# Design review: an antibody Fv against a Nocardiopsis helix-turn-helix domain-containing protein

The target is a helix-turn-helix domain-containing protein from Nocardiopsis: MPDYSYLLDGRPDVLTPSEVAQLFNIRPRSLHRGQWDNVLKPFRTPGGARRYPKEHIATLLNQPDESAPAP

The starting Fv, numbered sequentially along each chain: VH: QVQLQESGPGLVKPSQTLSLTCSFSGFSLTSRFARVGWIRQPSGKGLEWLAYIYSDDDKNYNPSLKSRLTISKDTSKNQVSLKITSVTAADTAVYFCARQHKVILSYWGQGTLVTVSS VL: DIQMTQSTSSLSASVGDRVTITCRASQRINKILAWYQQKPGKAVKLLIYYGSHLSSGVPSRFSGSGSGTDYTLTISSLQQEDFATYFCQQDYSESPTFGQGTKLEIK

Co-folded model of the target and the binder:
């Protein structure tokens, strides 16, 4: 089973919505849907912006290519 | 095994609507990390992205063609469709459907030729 | 839009040669770049993703390198079946774009 964590090499410990969207081939606006919060578990900056822990991104990058996580 | 196959009319007259269908197997468009889209290639020329549709039904279109394009999906049939209105000779091309899963995996169909001619 | 430029449209080489094909992006694309092989009458085949990683089933003679705006596909020892057109593609922006293609002709 391939390990895609190398896609995160050299990145900061937290990612922006734009960076996450690029890795998952989704539009940044899709990350505003609440179901993504349940899976990616972002935190918010004082200004309200979402930030995504790198560890949570690695977990989803390595999920199998068959179906979406349950809601 | 991921497979995609395009089907189209072969020949379309100018000003008509071109309709294309991508039938696929080996994946479901319920995966949140997948998108299916259309790319075309005029003879002897480069590839041009047309549109993608995402599992959450979000859509993204090539801005230069957006007014003429409609992409849709039928998840129960494992199909994605593209319509191009008001076709001209410039729309003559081989049309590919392709599935992208995250930044990592890309699978393409073999393409279908569409000729716009009187 | 991010423009992808393959400065060489056609390249001739012999079996056994090392071949290098280049691709330049109009802005930095953070290695979100793929290389594809296209042969007449066949499905387009993904060779390289994320700048340097081989797709499943691709022979090890293919390699990708580069960062920022400049990316390279290398075939270390050209084989007869490598006669094809090669395209780069960025998927960094929401509007993916392709290089114009480099046709590799084997002498």
């Amino acid at each position: 089973m391939p390990d895609y964590s190398y896609l995160l090499d050299g990145r900061p410990d937290v990612l922006t919505p734009s960076e996450v969207a690029q890795l998952f081939n989704i539009r940044p606006r899709s990350l505003h849907r609440g179901q993504w919060d349940n899976v990616l578990k972002p935190f918010r900056t004082p200004g309200g912006a979402r930030r995504y822990p790198k560890e949570h991104i690695a977990t989803l990058l390595n999920q199998p290519d068959e179906s979406a996580p349950a809601p | 095994q991921v497979q995609l196959q395009e089907s189209g009319p072969g020949l379309v007259k100018p000003s008509q609507t071109l309709s294309l269908t991508c039938s696929f197997s080996g994946f479901s468009l319920t995966s949140r990390f997948a998108r299916v889209g259309w790319i075309r290639q005029p003879s002897g020329k480069g590839l041009e992205w047309l549109a993608y549709i995402y599992s959450d039904d979000d859509k993204n279109y090539n801005p230069s063609l957006k007014s003429r394009l409609t992409i849709s999906k039928d998840t129960s049939k494992n199909q994605v469709s593209l319509k191009i209105t008001s076709v001209t000779a410039a729309d003559t091309a081989v049309y590919f459907c392709a599935r992208q899963h995250k930044v990592i995996l890309s699978y393409w169909g073999q393409g279908t030729l569409v000729t716009v001619s009187s | 839009d991010i423009q992808m430029t393959q400065s060489t449209s056609s390249l001739s080489a012999s079996v056994g040669d090392r071949v290098t094909i280049t691709c330049r992006a109009s802005q930095r694309i953070n290695k979100i770049l793929a290389w594809y092989q296209q042969k007449p009458g066949k499905a387009v085949k993904l060779l390289i993703y994320y700048g340097s990683h081989l797709s499943s089933g691709v022979p090890s003679r293919f390699s990708g390198s580069g960062s920022g705006t400049d990316y390279t596909l290398t075939i270390s020892s050209l084989q007869q079946e490598d006669f094809a057109t090669y395209f780069c593609q960025q998927d960094y922006s929401e509007s993916p774009t392709f290089g114009q293609g480099t046709k590799l002709e084997i002498k």

All structures and binding effects described here are computed predictions, not measurements.

## Round 1: heavy-chain V103I

Heavy-chain V103, in CDR-H3, rests against target L7 and L23 and shares a backbone hydrogen bond with L23. With V103I on the binder, predicted affinity increases relative to the starting design, and this variant becomes the current lead.

Isoleucine keeps those contacts and adds a hydrogen bond from its backbone to target N25. Its extra carbon probably fills the space beside the leucines better.

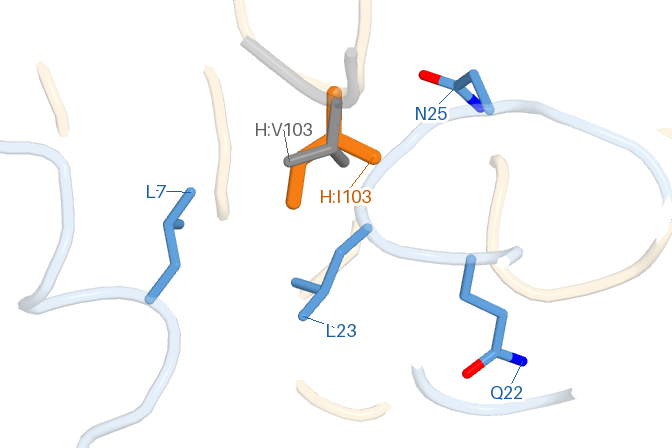
Heavy-chain V103I near target L7, L23 and N25, with the old side chain gray, the new one orange and target residues blue. The close-ups each come from a single predicted structure, whose polar contacts are dashed; the description keeps to bonds found in a majority of the models.

## Round 2: heavy-chain H101F

Heavy-chain H101, also in CDR-H3, lies against target D65. The H101F variant is predicted to perform better than the current lead and is carried forward.

Phenylalanine still touches D65. Elsewhere, heavy-chain R35 gains a hydrogen bond to target N25 while heavy-chain I103 loses its own. The larger ring may fit more snugly, but the contacts offer no clear explanation.

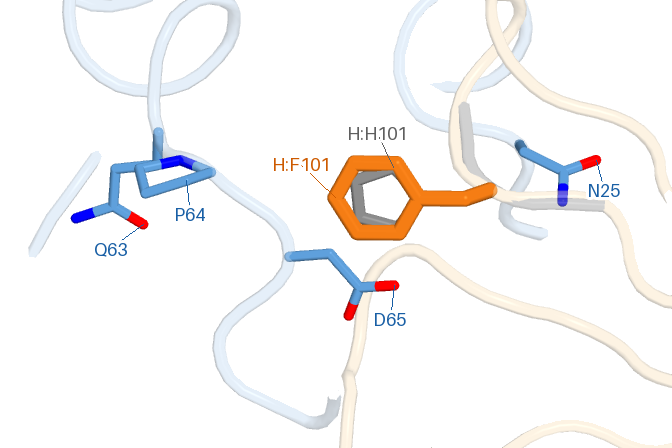
Heavy-chain H101F beside target Q63, P64 and D65.

## Round 3: heavy-chain I104T

Heavy-chain I104, in CDR-H3, nestles against target Y4 and L7. Under I104T, predicted affinity moves sharply downward, so isoleucine stays.

Threonine makes no lasting target contact. Heavy-chain K102 and I103 also lose their hydrogen bonds to the backbone of target L60 and L23, respectively. A smaller, polar side chain likely covers this hydrophobic patch poorly and loosens the neighboring loop.

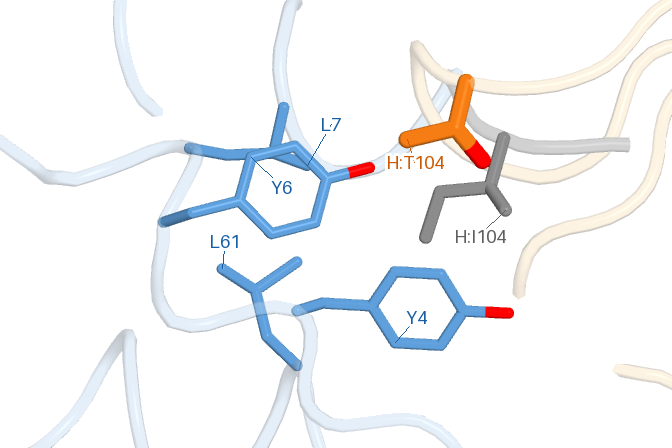
Heavy-chain I104T with target Y4, Y6, L7 and L61.

## Round 4: heavy-chain G26P

Heavy-chain G26, in CDR-H1, only grazes target A68. Modeling suggests that with G26P the binder retains about the same affinity, and the swap is not adopted.

Proline meets target P69, and heavy-chain F101 picks up target P64. These added contacts with the target's C-terminal loop seem to be worth little.

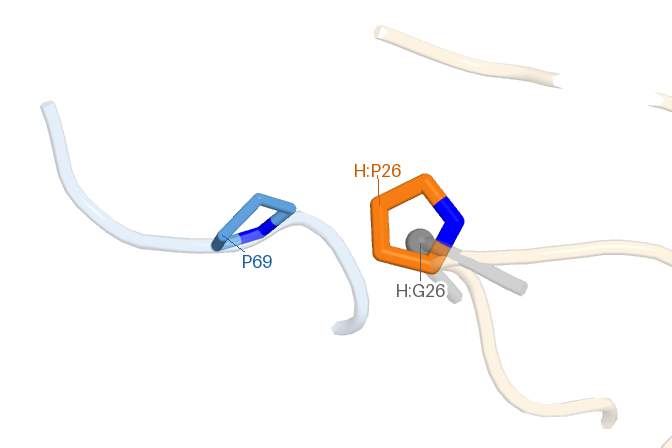
Heavy-chain G26P next to target P69.

## Round 5: light-chain Y50R

Light-chain Y50, in CDR-L2, leans on target L7 and hydrogen-bonds to target R11. The binder bearing Y50R is predicted to stick far worse than the current lead, which stands.

The variant cannot be placed reliably on the target, so its contacts are unknown. Arginine plausibly gives up the ring's fit against L7 while bringing a positive charge close to R11.

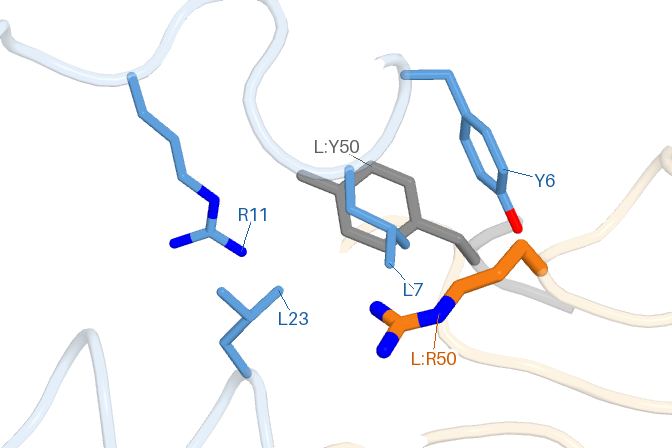
Light-chain Y50R with target Y6, L7, R11 and L23.

## Round 6: heavy-chain T30N + A34S + I104W

In heavy-chain CDR-H1, T30 brushes target S67 and A34 has no consistent target contact. Heavy-chain I104 sits against target Y4 and L7. With T30N + A34S + I104W, computed affinity decreases greatly relative to the current lead, and none of the swaps is kept.

No dependable binding arrangement emerges. Tryptophan may be too bulky for the isoleucine site, though its effect cannot be separated from those of the other swaps.

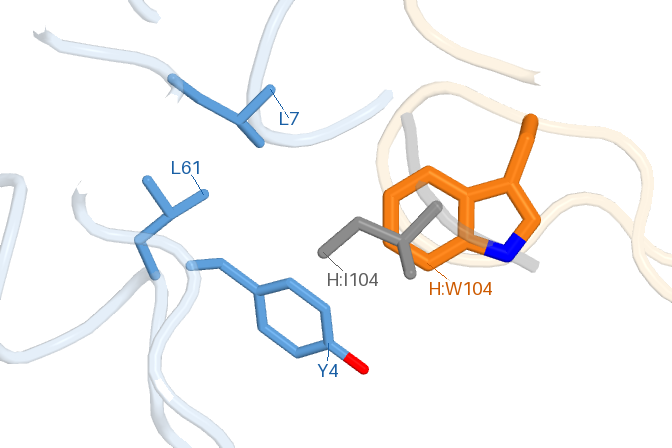
Heavy-chain I104W, laid onto the earlier design's pose, with target Y4, L7 and L61.

## Round 7: heavy-chain R32I

Heavy-chain R32, in CDR-H1, lies against target W36. The R32I variant is predicted to perform far worse than the current lead and is set aside.

Its placement on the target is uncertain. Arginine can lay its flat, charged end over a tryptophan ring, and a short, branched hydrocarbon probably cannot replace that interaction.

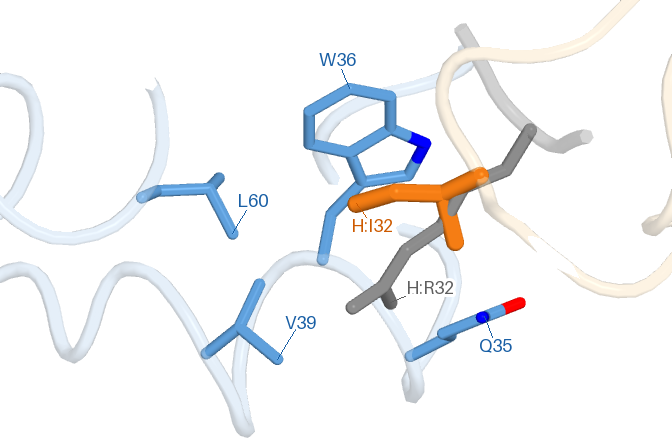
Heavy-chain R32I near target Q35, W36, V39 and L60.

## Round 8: heavy-chain I104Y

This swap puts tyrosine where heavy-chain I104 meets target Y4 and L7. Under I104Y, modeled affinity falls steeply, and the current lead is unchanged.

The modeled complex is too uncertain to supply contacts. Taken with the threonine and tryptophan variants, the result suggests a site that needs hydrophobic contact but has little room for an aromatic ring.

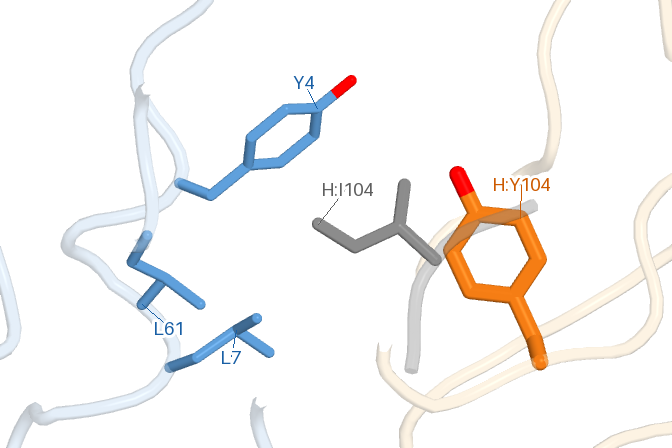
Heavy-chain I104Y, superimposed on the earlier design's pose, with target Y4, L7 and L61.

## Round 9: heavy-chain R32S

Here a small, polar serine replaces heavy-chain R32 beside target W36. Modeling suggests that with R32S the binder loses much of its affinity, so arginine remains.

Again there is no trustworthy pose. Both a hydrophobic and a polar replacement fare badly, which points to arginine's reach, its charge or both as the useful feature.

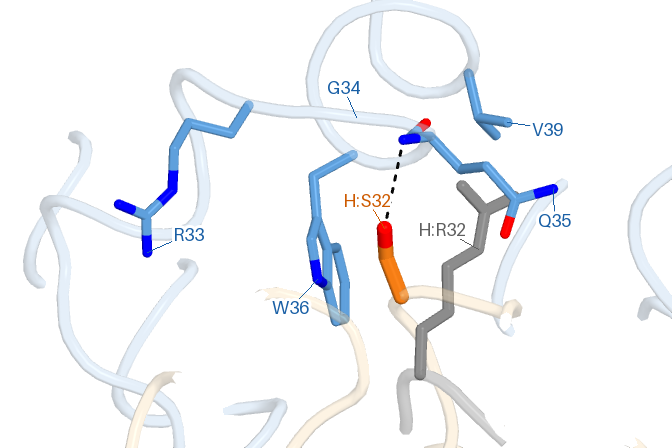
Heavy-chain R32S near target R33, Q35, W36 and V39.

## Round 10: heavy-chain Q100L + I103P + light-chain Y49A

Heavy-chain Q100 touches target N25, while heavy-chain I103 contacts target L7 and L23 and bonds to the L23 backbone. Light-chain Y49, a framework residue, hydrogen-bonds to target Y6. The binder bearing Q100L + I103P + Y49A is expected to stick far worse than the current lead and is dropped.

Leucine still touches N25, but proline contacts target Y4 in place of L7 and L23, and alanine scarcely reaches Y6. Heavy-chain I104 loses both Y4 and L7. Proline has no backbone NH to donate and may distort CDR-H3, although any of these swaps could contribute.

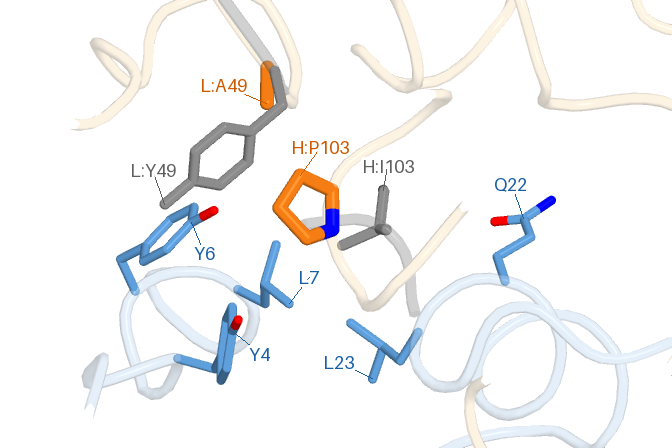
Heavy-chain I103P and light-chain Y49A with target Y4, Y6, L7 and L23.

## Round 11: heavy-chain K59I

Heavy-chain K59, in CDR-H2, hydrogen-bonds through its backbone to target R27. With K59I on the binder, predicted affinity increases, making this variant the current lead.

The backbone bond persists, and the new side chain adds no target contact. Elsewhere, heavy-chain F33 gains contacts with target N25 and I26, and heavy-chain S31 bonds to target D65, while heavy-chain R35 loses its bond to N25 and Y54 leaves I26. The benefit looks indirect, perhaps from removing a positive charge in the region facing target R27 and R29.

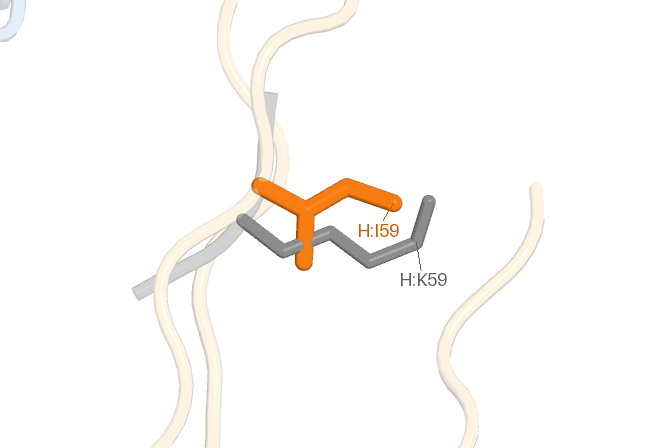
Heavy-chain K59I, with no target residue close enough to be drawn.

## Round 12: heavy-chain F101R

Heavy-chain F101 now rests on target P64 and D65. The F101R variant is predicted to perform far worse than the current lead and is not retained.

Arginine forms a salt bridge with D65 but leaves P64. Heavy-chain S31 loses its bond to D65, and heavy-chain F33 loses target V39. The new charge pair apparently cannot offset the cost of accommodating this particular side chain.

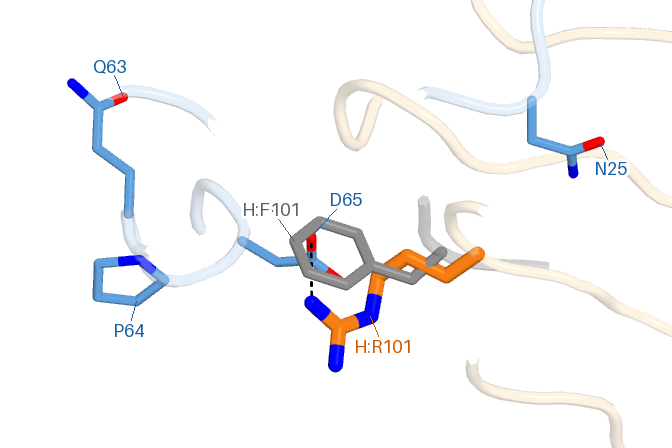
Heavy-chain F101R beside target Q63, P64 and D65.

## Round 13: heavy-chain I103H

In the current lead, heavy-chain I103 holds target L23 through side-chain contact and a backbone-to-backbone hydrogen bond. Under I103H, computed affinity moves far downward, so isoleucine is kept.

Histidine bonds to the L23 backbone and touches target N25, but the pairing of backbones and the hydrophobic contact disappear. The binder shifts, and heavy-chain F33 loses contacts with target N25, I26 and V39. A polar ring seems ill suited to this leucine surface.

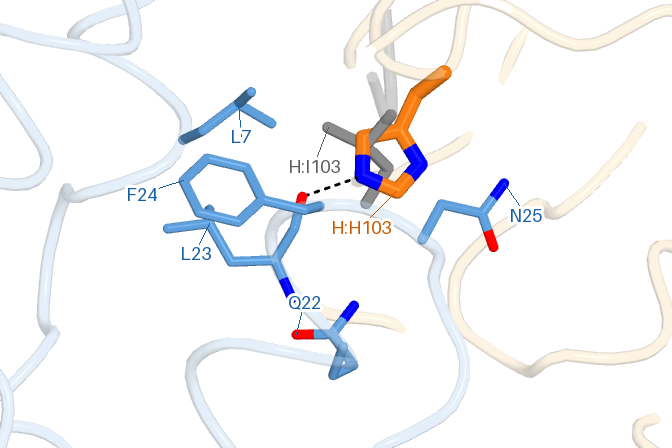
Heavy-chain I103H with target L7, L23, F24 and N25.

## Round 14: heavy-chain I103P

Proline, this time as the only swap, replaces heavy-chain I103 at its contact with the side chain and backbone of target L23. Modeling suggests that with I103P the binder loses affinity, and the current lead stands.

Proline touches target L7 and L23, but the backbone hydrogen bond is gone. The pose changes, and heavy-chain R32 comes away from target W36 and V39. The surviving hydrophobic contact may explain why the setback is milder than with histidine.

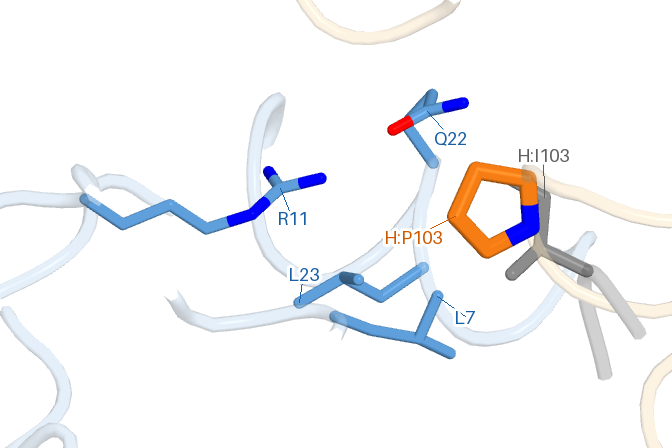
Heavy-chain I103P with target L7, R11, Q22 and L23.

## Round 15: heavy-chain F27D + F101K + light-chain I32L

Heavy-chain F27, in CDR-H1, touches target S67, and heavy-chain F101 lies on target P64 and D65. Light-chain I32, in CDR-L1, meets target Q22. The binder bearing F27D + F101K + I32L is predicted to stick better than the current lead, and all three swaps are kept.

Aspartate has no stable target contact, lysine forms a salt bridge with D65, and leucine keeps Q22. Heavy-chain T30 and R32 gain backbone-to-backbone bonds with target A70 and A68, respectively, and R32 also bonds to target Q63. Heavy-chain S31 and R99 give up their links to D65.

Closer pairing of CDR-H1 with the target's tail may explain the gain, but no single swap can take the credit. In particular, arginine at heavy-chain 101 makes the same salt bridge and fares badly.

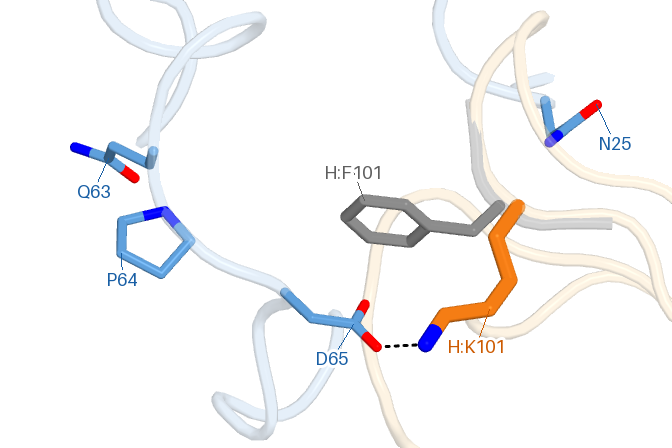
Heavy-chain F101K beside target Q63, P64 and D65.

## The final design

The round 15 variant is the best overall and is predicted to bind far better than the start. Relative to the starting Fv, it carries heavy-chain F27D + K59I + H101K + V103I and light-chain I32L.

Final sequences: VH: QVQLQESGPGLVKPSQTLSLTCSFSGDSLTSRFARVGWIRQPSGKGLEWLAYIYSDDDINYNPSLKSRLTISKDTSKNQVSLKITSVTAADTAVYFCARQKKIILSYWGQGTLVTVSS VL: DIQMTQSTSSLSASVGDRVTITCRASQRINKLLAWYQQKPGKAVKLLIYYGSHLSSGVPSRFSGSGSGTDYTLTISSLQQEDFATYFCQQDYSESPTFGQGTKLEIK

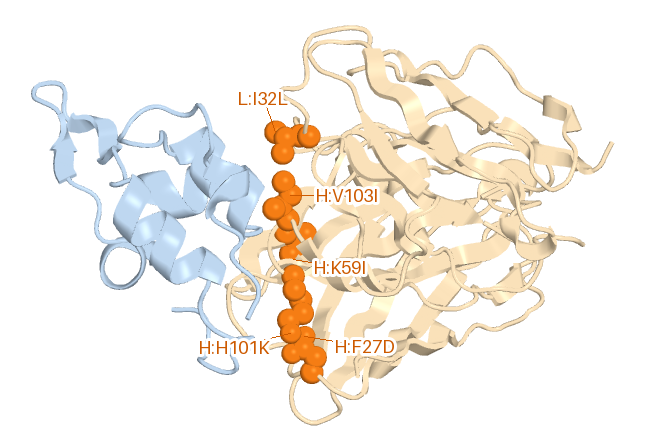
The whole final complex, with the target pale blue, the binder pale orange and side chains that differ from the start as orange spheres.

## What this target wants from a binder

The predictions favor medium-sized aliphatic side chains against target Y4, L7 and L23. Isoleucine is the best residue tried at both heavy-chain 103 and 104, with the backbone at 103 free to hydrogen-bond to L23. They also favor arginine at heavy-chain 32 against target W36, and tyrosine at light-chain 50 against target L7 and R11.

Heavy-chain 101, facing target D65, is less clear-cut: phenylalanine helps alone, while lysine is supported only in combination. At heavy-chain 59, isoleucine is preferred to lysine, probably for indirect reasons.

Other parts of the modeled interface are untested by swaps but look worth preserving. Heavy-chain F33 sits among target F24, I26, W36, V39, L40 and L60. Acidic residues meet the target's arginines, with heavy-chain D58 pairing with R27 and R29 and light-chain E94 with R27.

On the heavy chain, the predictions argue against shortening R32, arginine at 101, histidine or proline at 103, and small polar or bulky aromatic residues at 104. On the light chain, they argue against arginine at 50. Overall, they favor keeping the hydrophobic fit and backbone pairing of CDR-H3 intact.